# Mutating a minibinder against an HTH domain-containing protein from Gammaproteobacteria

Target, an HTH domain-containing protein: MIKRLELLRHVAEQQGTLNTRQLAQSLGRDYKNVHTDVSALEEFGLIEKGEKGVLTVPYDEIVIHAGLTEAA

Starting binder: QSKKESFEFTIFKADPEGDEEVYKKIKKEIKKFLKIAEEALKEEEEEEEKKEGKLKVNVYVYFKRKGNEKEVQMSASEIIRIIRLLFDL

Every structure and every change in binding below is a computed prediction, not a measurement.

## 1. Binder position 70

Lys70 to Val. Predicted outcome: no change in affinity. The starting design has no reliable docked pose, so there are no earlier contacts to compare. Val70, on the binder's third strand, finds no consistent partner on the target. The starting design remains the running best.

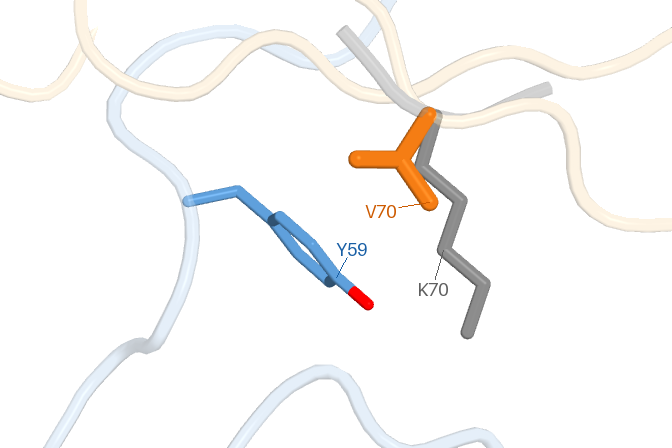
Lys70 to Val near target Tyr59, with the old side chain in gray, the new one in orange and target residues in blue. Only one of the repeated predictions is pictured each time, with dashes for its possible hydrogen bonds; some don't hold up in repeat predictions, and the text doesn't count them.

## 2. Binder positions 5, 62 and 85

In this model, Glu5 to Trp, Tyr62 to Asn and Leu85 to Tyr together appear to leave binding unchanged. Trp5 and Asn62, on the first and second strands, pair backbone to backbone with target Leu68 and Val63. Tyr85, on the second helix, lies against target Arg4, Asp37, Ala40, Leu41 and Phe44 and hydrogen-bonds to Arg4 and Asp37. These plausible contacts bring no advantage, and the variant is dropped.

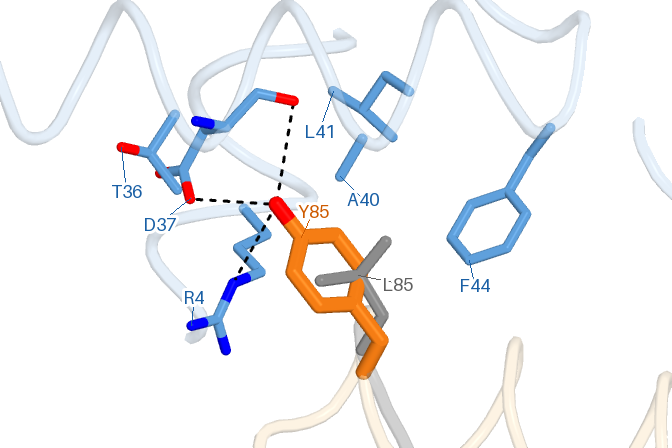
Leu85 to Tyr with target Arg4, Thr36, Asp37, Ala40, Leu41 and Phe44.

## 3. Binder position 63

Next to the running best, the Phe63 to Tyr variant is predicted to bind equally well. The second-strand ring rests against target Tyr59 and Ile62. Its added hydroxyl finds no hydrogen-bond partner on the target, and Phe63 stays.

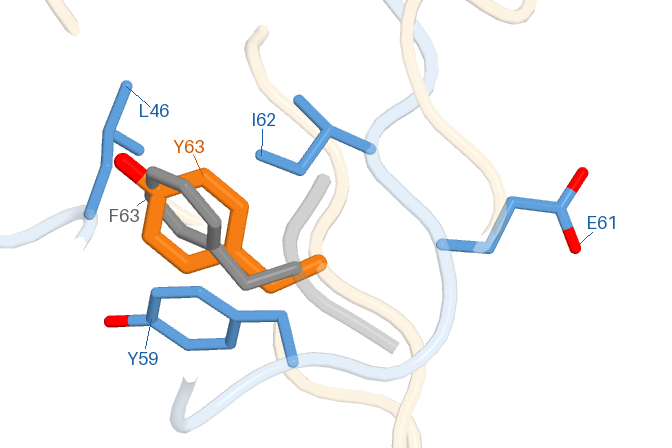
Phe63 to Tyr with target Leu46, Tyr59, Glu61 and Ile62.

## 4. Binder position 36

So, the Ile36 to Tyr variant versus the running best: the model has them binding the same. Tyr36 reaches from the first helix to target Leu68. An aromatic ring is a reasonable neighbor for leucine, but it seems insufficient to anchor this binder. Ile36 stays.

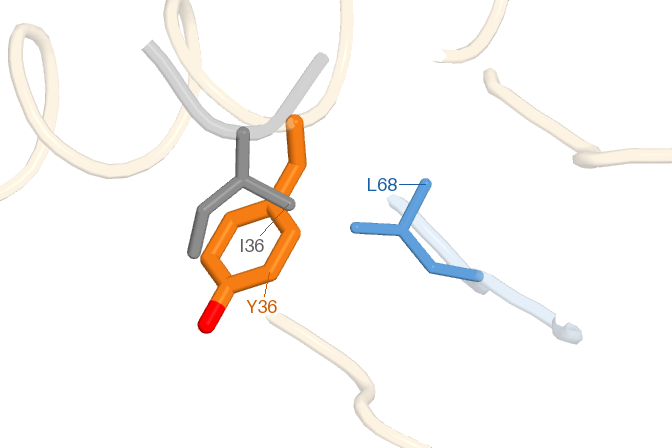
Ile36 to Tyr beside target Leu68.

## 5. Binder positions 11, 57 and 60

Ile11 to Ala, Val57 to Ile and Tyr60 to Glu are together expected to leave binding as is. Ala11, on the first strand, pairs with the backbone of target Ile62 and touches Ile64. On the second strand, Ile57 meets target Leu68 and Glu60 pairs with target His65. Backbone pairing is open to most side chains, which may explain the indifference. None is kept.

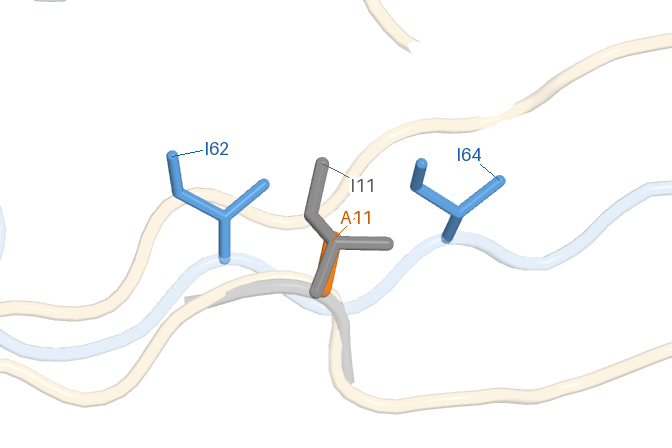
Ile11 to Ala with target Ile62 and Ile64.

## 6. Binder position 85

Leu85 to Phe. Predicted outcome: gain of affinity. The ring settles among target Arg4, Asp37, Ala40, Leu41 and Phe44, and its backbone hydrogen-bonds to Arg4. A broad, flat, nonpolar side chain probably fills this site between helices better than leucine does.

Tyrosine reached the same site in variant 2 without a gain, but either its hydroxyl or its companion mutations could be responsible. Phe85 enters the running best.

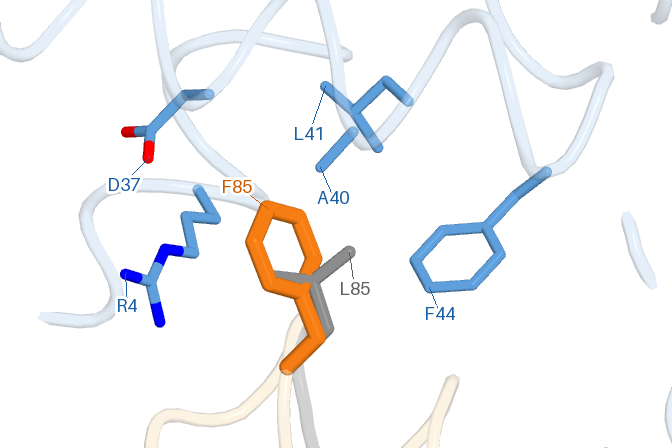
Leu85 to Phe among target Arg4, Asp37, Ala40, Leu41 and Phe44.

## 7. Binder positions 7, 17, 56 and 62

In this model, Phe7 to Tyr, Glu17 to Pro, Lys56 to Arg and Tyr62 to Glu appear to make the binder better at binding the target. Tyr7 preserves the backbone pairing with target Ala66 and the contact with Leu68, while Arg56 preserves the pairing with target Thr69.

Pro17 leans on target Arg9 from a loop position that had no steady partner. Glu62 adds a hydrogen bond to target His65, although binder Lys64 slips off target Val63. Either new contact could help, and proline may stiffen the loop, but no mutation is isolated. All four carry forward.

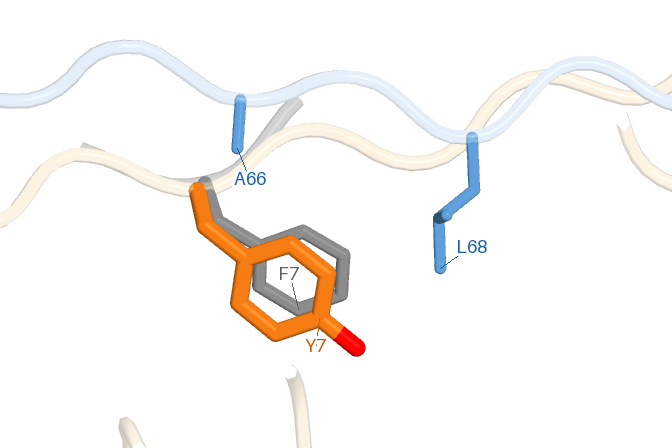
Phe7 to Tyr with target Ala66 and Leu68.

## 8. Binder positions 1 and 10

Next to the running best, the variant with Gln1 to His and Thr10 to Val binds equally well in the prediction. The terminal residue has no steady target contact in either form. Val10, similar in shape to threonine, lies against target Glu61 as before, suggesting that the hydroxyl matters little. Binder Tyr7 also picks up target Ala66, but the variant is not kept.

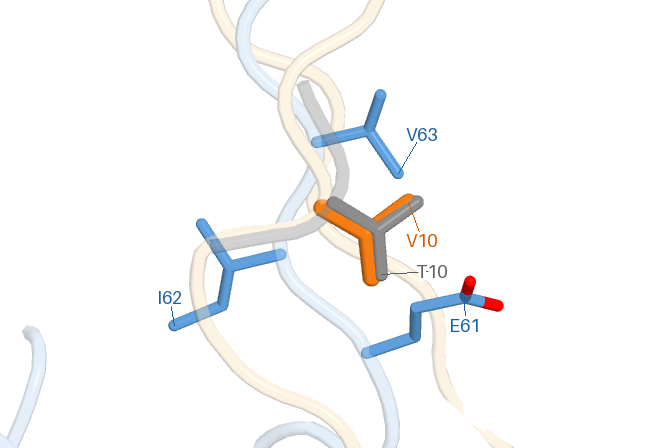
Thr10 to Val with target Glu61, Ile62 and Val63.

## 9. Binder positions 5 and 11

So, the variant with Glu5 to Ile and Ile11 to Val versus the running best: their predicted binding is about the same. Position 5 retains its backbone pairing with target Leu68, and the shorter Val11 still reaches target Ile62 and Ile64. Binder Val61 loses target Ile64, and binder Lys64 loses its salt bridge to target Glu61, at no evident net cost. The running best stands.

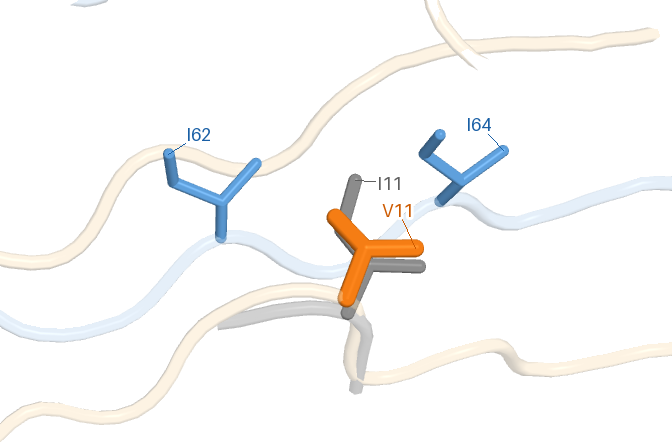
Ile11 to Val with target Ile62 and Ile64.

## 10. Binder positions 11, 59, 65 and 82

Ile11 to Ala, Val59 to Ile, Arg65 to Ile and Ile82 to Tyr are together expected to weaken binding. Ala11 no longer reaches the side chain of target Ile62, while Ile59 keeps target Ala66. Ile65 trades arginine's hydrogen bond to the target Pro58 backbone for contact with Tyr59. Tyr82 spreads from target Phe44 onto Leu46.

Elsewhere, binder Val61 and Ile79 leave target Ile64, and binder Tyr7 leaves target Leu68. Looser nonpolar packing is a plausible cause, though no single mutation can be blamed. The variant is discarded.

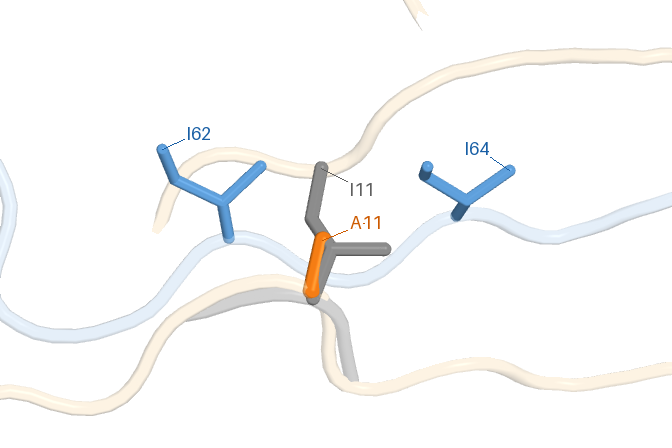
Ile11 to Ala beside target Ile62 and Ile64.

## 11. Binder positions 57, 60 and 89

Val57 to Ile, Tyr60 to Ser and Leu89 to Gln. Predicted outcome: loss of affinity. Ile57 still meets target Leu68. Ser60 keeps the backbone pairing with target His65 but gives up the ring's contact with it. The terminal Gln89 grazes target Met1, where leucine had no steady partner.

Binder Phe33 gains target Ile64 as Val61 loses it, the Lys64 salt bridge disappears, and Phe85 draws away from target Asp37. The cause cannot be assigned among the three mutations, and none is kept.

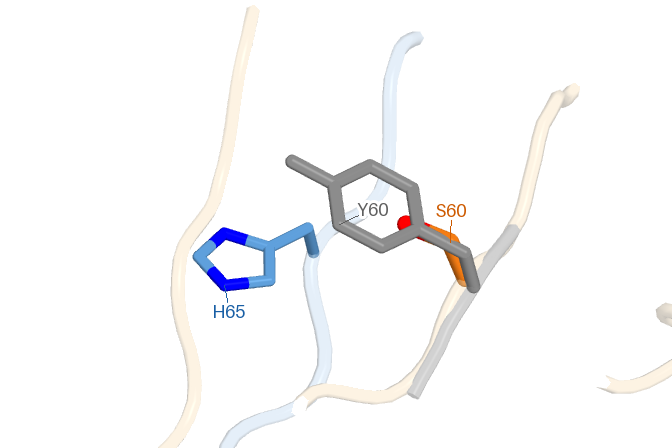
Tyr60 to Ser beside target His65.

## 12. Binder positions 9, 14, 50 and 58

In this model, Phe9 to Ile, Ala14 to Lys, Lys50 to Gln and Asn58 to Ala appear to leave the binder worse at binding the target. Ile9 retains backbone pairing with target Ile64 but loses the ring's side-chain contact. Loop residue Lys14 holds target Asp60 and adds Ala12. Gln50 loses a faint contact with target Ala71, and Ala58 still pairs with target Gly67.

New contacts with target Arg9 and Val63 accompany the loss of binder Tyr7 from target Leu68 and of binder Ile79 from target Ile64. Uncovering these nonpolar residues may outweigh the additions. The variant is dropped.

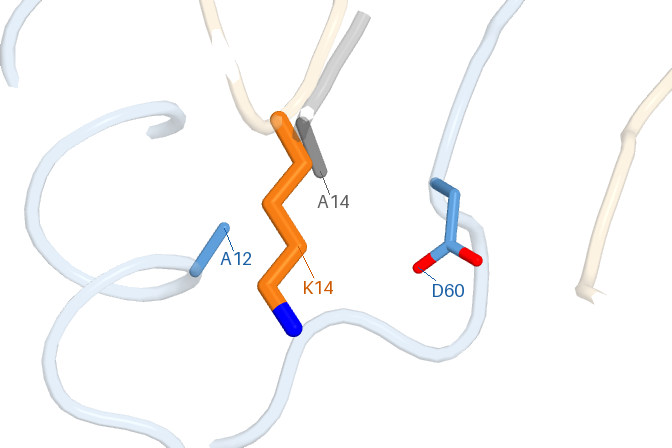
Ala14 to Lys with target Ala12 and Asp60.

## 13. Binder positions 8, 9 and 58

Next to the running best, the variant with Glu8 to Arg, Phe9 to His and Asn58 to Asp is predicted to bind worse. Arg8 lies across target Val63 and His65 as glutamate did, and Asp58 keeps the pairing with target Gly67. The more polar His9 loses side-chain contact with target Ile64, as do binder Val61 and Ile79, and the Lys64 salt bridge breaks.

Both variants that replace Phe9 thin the packing around target Ile64, which suggests the ring matters, though neither tests it alone. The running best is unchanged.

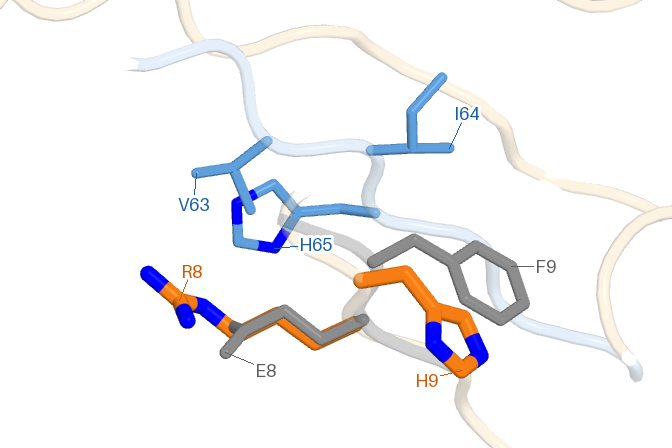
Glu8 to Arg and Phe9 to His with target Val63, Ile64 and His65.

## 14. Binder positions 60 and 82

So, the variant with Tyr60 to Ser and Ile82 to Leu versus the running best: the variant is predicted to bind tighter. Ser60 again keeps only the backbone pairing with target His65. Leu82 meets target Phe44 as isoleucine did, and binder Tyr7 gains target Ala66.

The contacts do little to explain the gain, though leucine generally suits a helix better than isoleucine. Ser60 also appeared in variant 11, so its companions seem to shape the outcome. Both mutations carry forward.

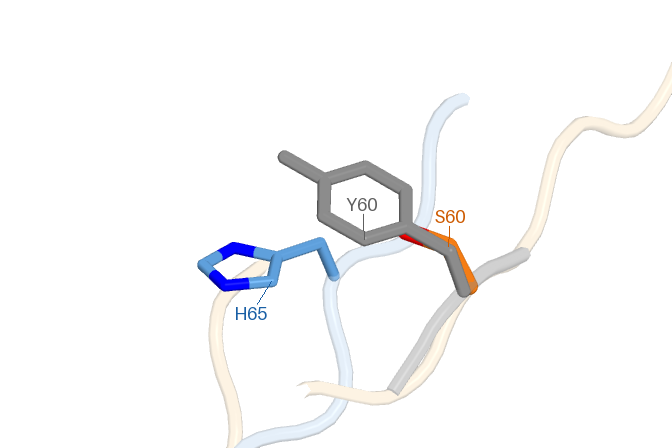
Tyr60 to Ser next to target His65.

## 15. Binder positions 62, 64 and 78

Glu62 to Ser, Lys64 to Tyr and Glu78 to Arg are together expected to improve binding. Ser62 keeps its hydrogen bonds to target Val63 and His65 with less bulk against the histidine. Tyr64 preserves the backbone pairing with target Asp60 and Glu61 and lies across Glu61 and Val63.

On the second helix, Glu78 only brushed target Phe44, whereas Arg78 rests against it and hydrogen-bonds to the backbone of target Glu43. A long, positive side chain plausibly suits this aromatic and acidic spot, but the credit belongs to the set. All three join the running best.

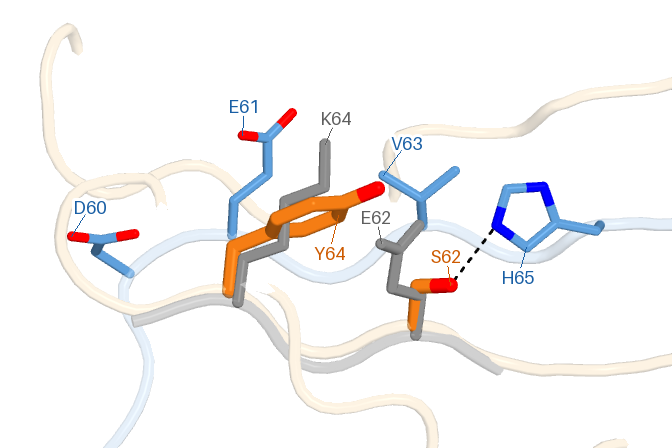
Lys64 to Tyr and Glu62 to Ser with target Asp60, Glu61, Val63 and His65.

## 16. Binder position 14

Ala14 to Glu. Predicted outcome: a large loss of affinity. Alanine nestles against target Asp60 and pairs with its backbone. Glutamate loses both interactions, and its backbone bonds to target Arg9 instead. Binder Ile11 and Phe12 find new partners, while Tyr7 loses target Ala66 and Leu68 and Glu8 loses its hydrogen bond to target His65.

Repulsion from Asp60 may displace the first strand. Size alone is a poorer explanation, since Lys14 held Asp60 in variant 12. Ala14 stays.

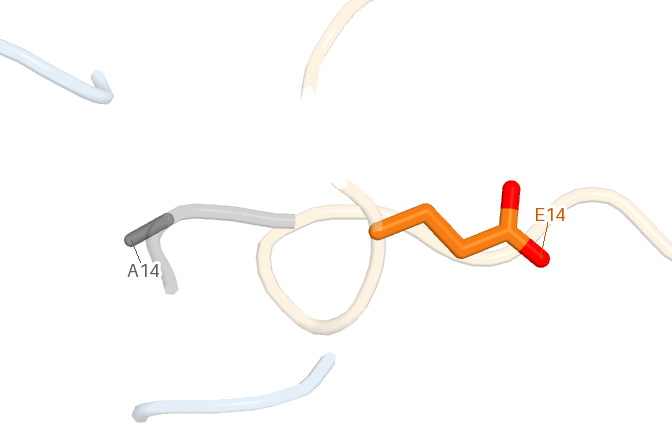
Ala14 to Glu, with the old binder laid onto the new pose and no target residue close enough to draw.

## 17. Binder positions 4 and 11

In this model, Lys4 to Ser and Ile11 to Val appear to leave the binder no better or worse at binding the target. Either residue at position 4 only skims target Leu68 and Thr69. Val11 again holds target Ile62 and Ile64, so a slightly smaller branched side chain seems adequate. Neither mutation is adopted.

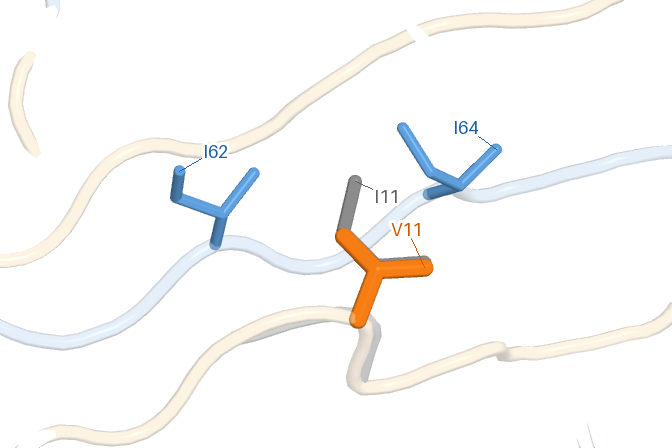
Ile11 to Val beside target Ile62 and Ile64.

## 18. Binder positions 7, 56, 64 and 82

Next to the running best, the variant with Tyr7 to Phe, Arg56 to Met, Tyr64 to Phe and Leu82 to Lys is predicted to bind far worse. Phe7 keeps its backbone pairing but loses side-chain contact with target Ala66 and Leu68. Met56 and Phe64 preserve their predecessors' contacts.

Lys82 still touches target Phe44 and gains a salt bridge to Glu43, but binder Arg78 loses both of those partners, and binder Val61 leaves target Ile64. The new positive charge may push Arg78 aside, although the other mutations could contribute. The variant is discarded.

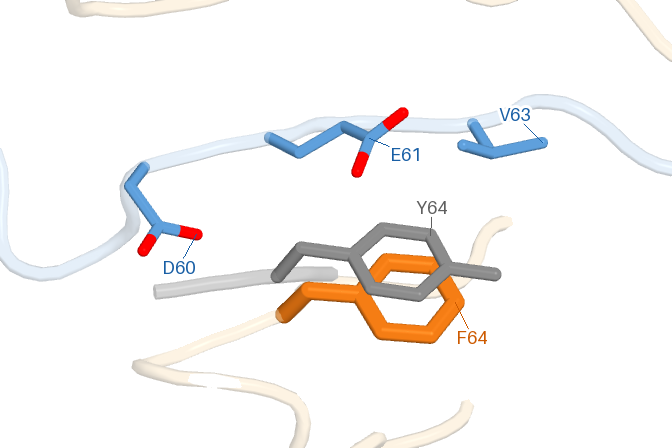
Tyr64 to Phe with target Asp60, Glu61 and Val63.

## 19. Binder positions 5 and 89

So, the variant with Glu5 to Ile and Leu89 to Gln versus the running best: the variant's predicted binding is weaker. Ile5 keeps the backbone pairing with target Leu68. Gln89 brushes target Arg4, and neighboring binder Asp88 loses its salt bridge to that arginine.

Ile5 was tolerated in variant 9, while Gln89 also featured in the weaker variant 11. Gln89 is therefore the likelier cause, though it is never tested alone. Neither mutation is kept.

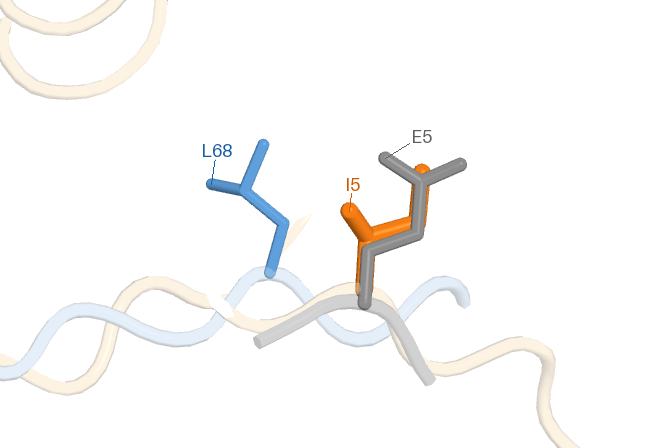
Glu5 to Ile beside target Leu68.

## The final design

The best design is variant 15, which accumulates the changes from variants 6, 7, 14 and 15. It is predicted to bind far better than the start, with a confidently modelled interface.

Final binder: QSKKESYEFTIFKADPPGDEEVYKKIKKEIKKFLKIAEEALKEEEEEEEKKEGKLRVNVSVSFYRKGNEKEVQMSASRIIRLIRFLFDL

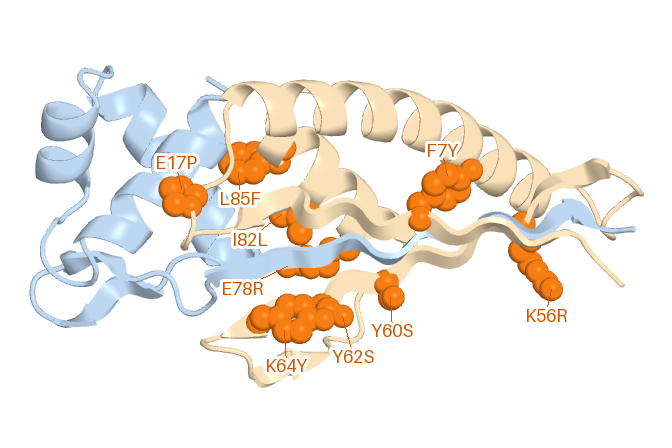
The whole final complex, with the target in pale blue, the binder in pale orange and side chains that differ from the start as orange spheres.

## What this target wants

The predictions favor a binder whose first two strands pair with the target backbone from Asp60 to Ala71. Several pairing positions accept different side chains, and serine serves at binder positions 60 and 62. Nonpolar cover seems more demanding: Phe9, Val61 and Ile79 around target Ile64, isoleucine or valine at position 11 against target Ile62, and an aromatic ring at position 7 over target Ala66 and Leu68.

On the target's helices, the clearest preference is binder Phe85 in the site lined by Arg4, Asp37, Ala40, Leu41 and Phe44. Nearby, the favored design sets nonpolar Leu82 and positive Arg78 against target Phe44, and acidic Asp88 against target Arg4. Pro17 and Tyr64 also belong to favored sets, though their separate contributions are unknown.

Above all, the predictions argue against glutamate at binder position 14, beside target Asp60, where alanine fits. With less certainty, they disfavor replacing Phe9, placing lysine at position 82 or ending the chain with glutamine. New contacts elsewhere tend not to rescue predicted binding once the nonpolar packing along the target's strand comes loose.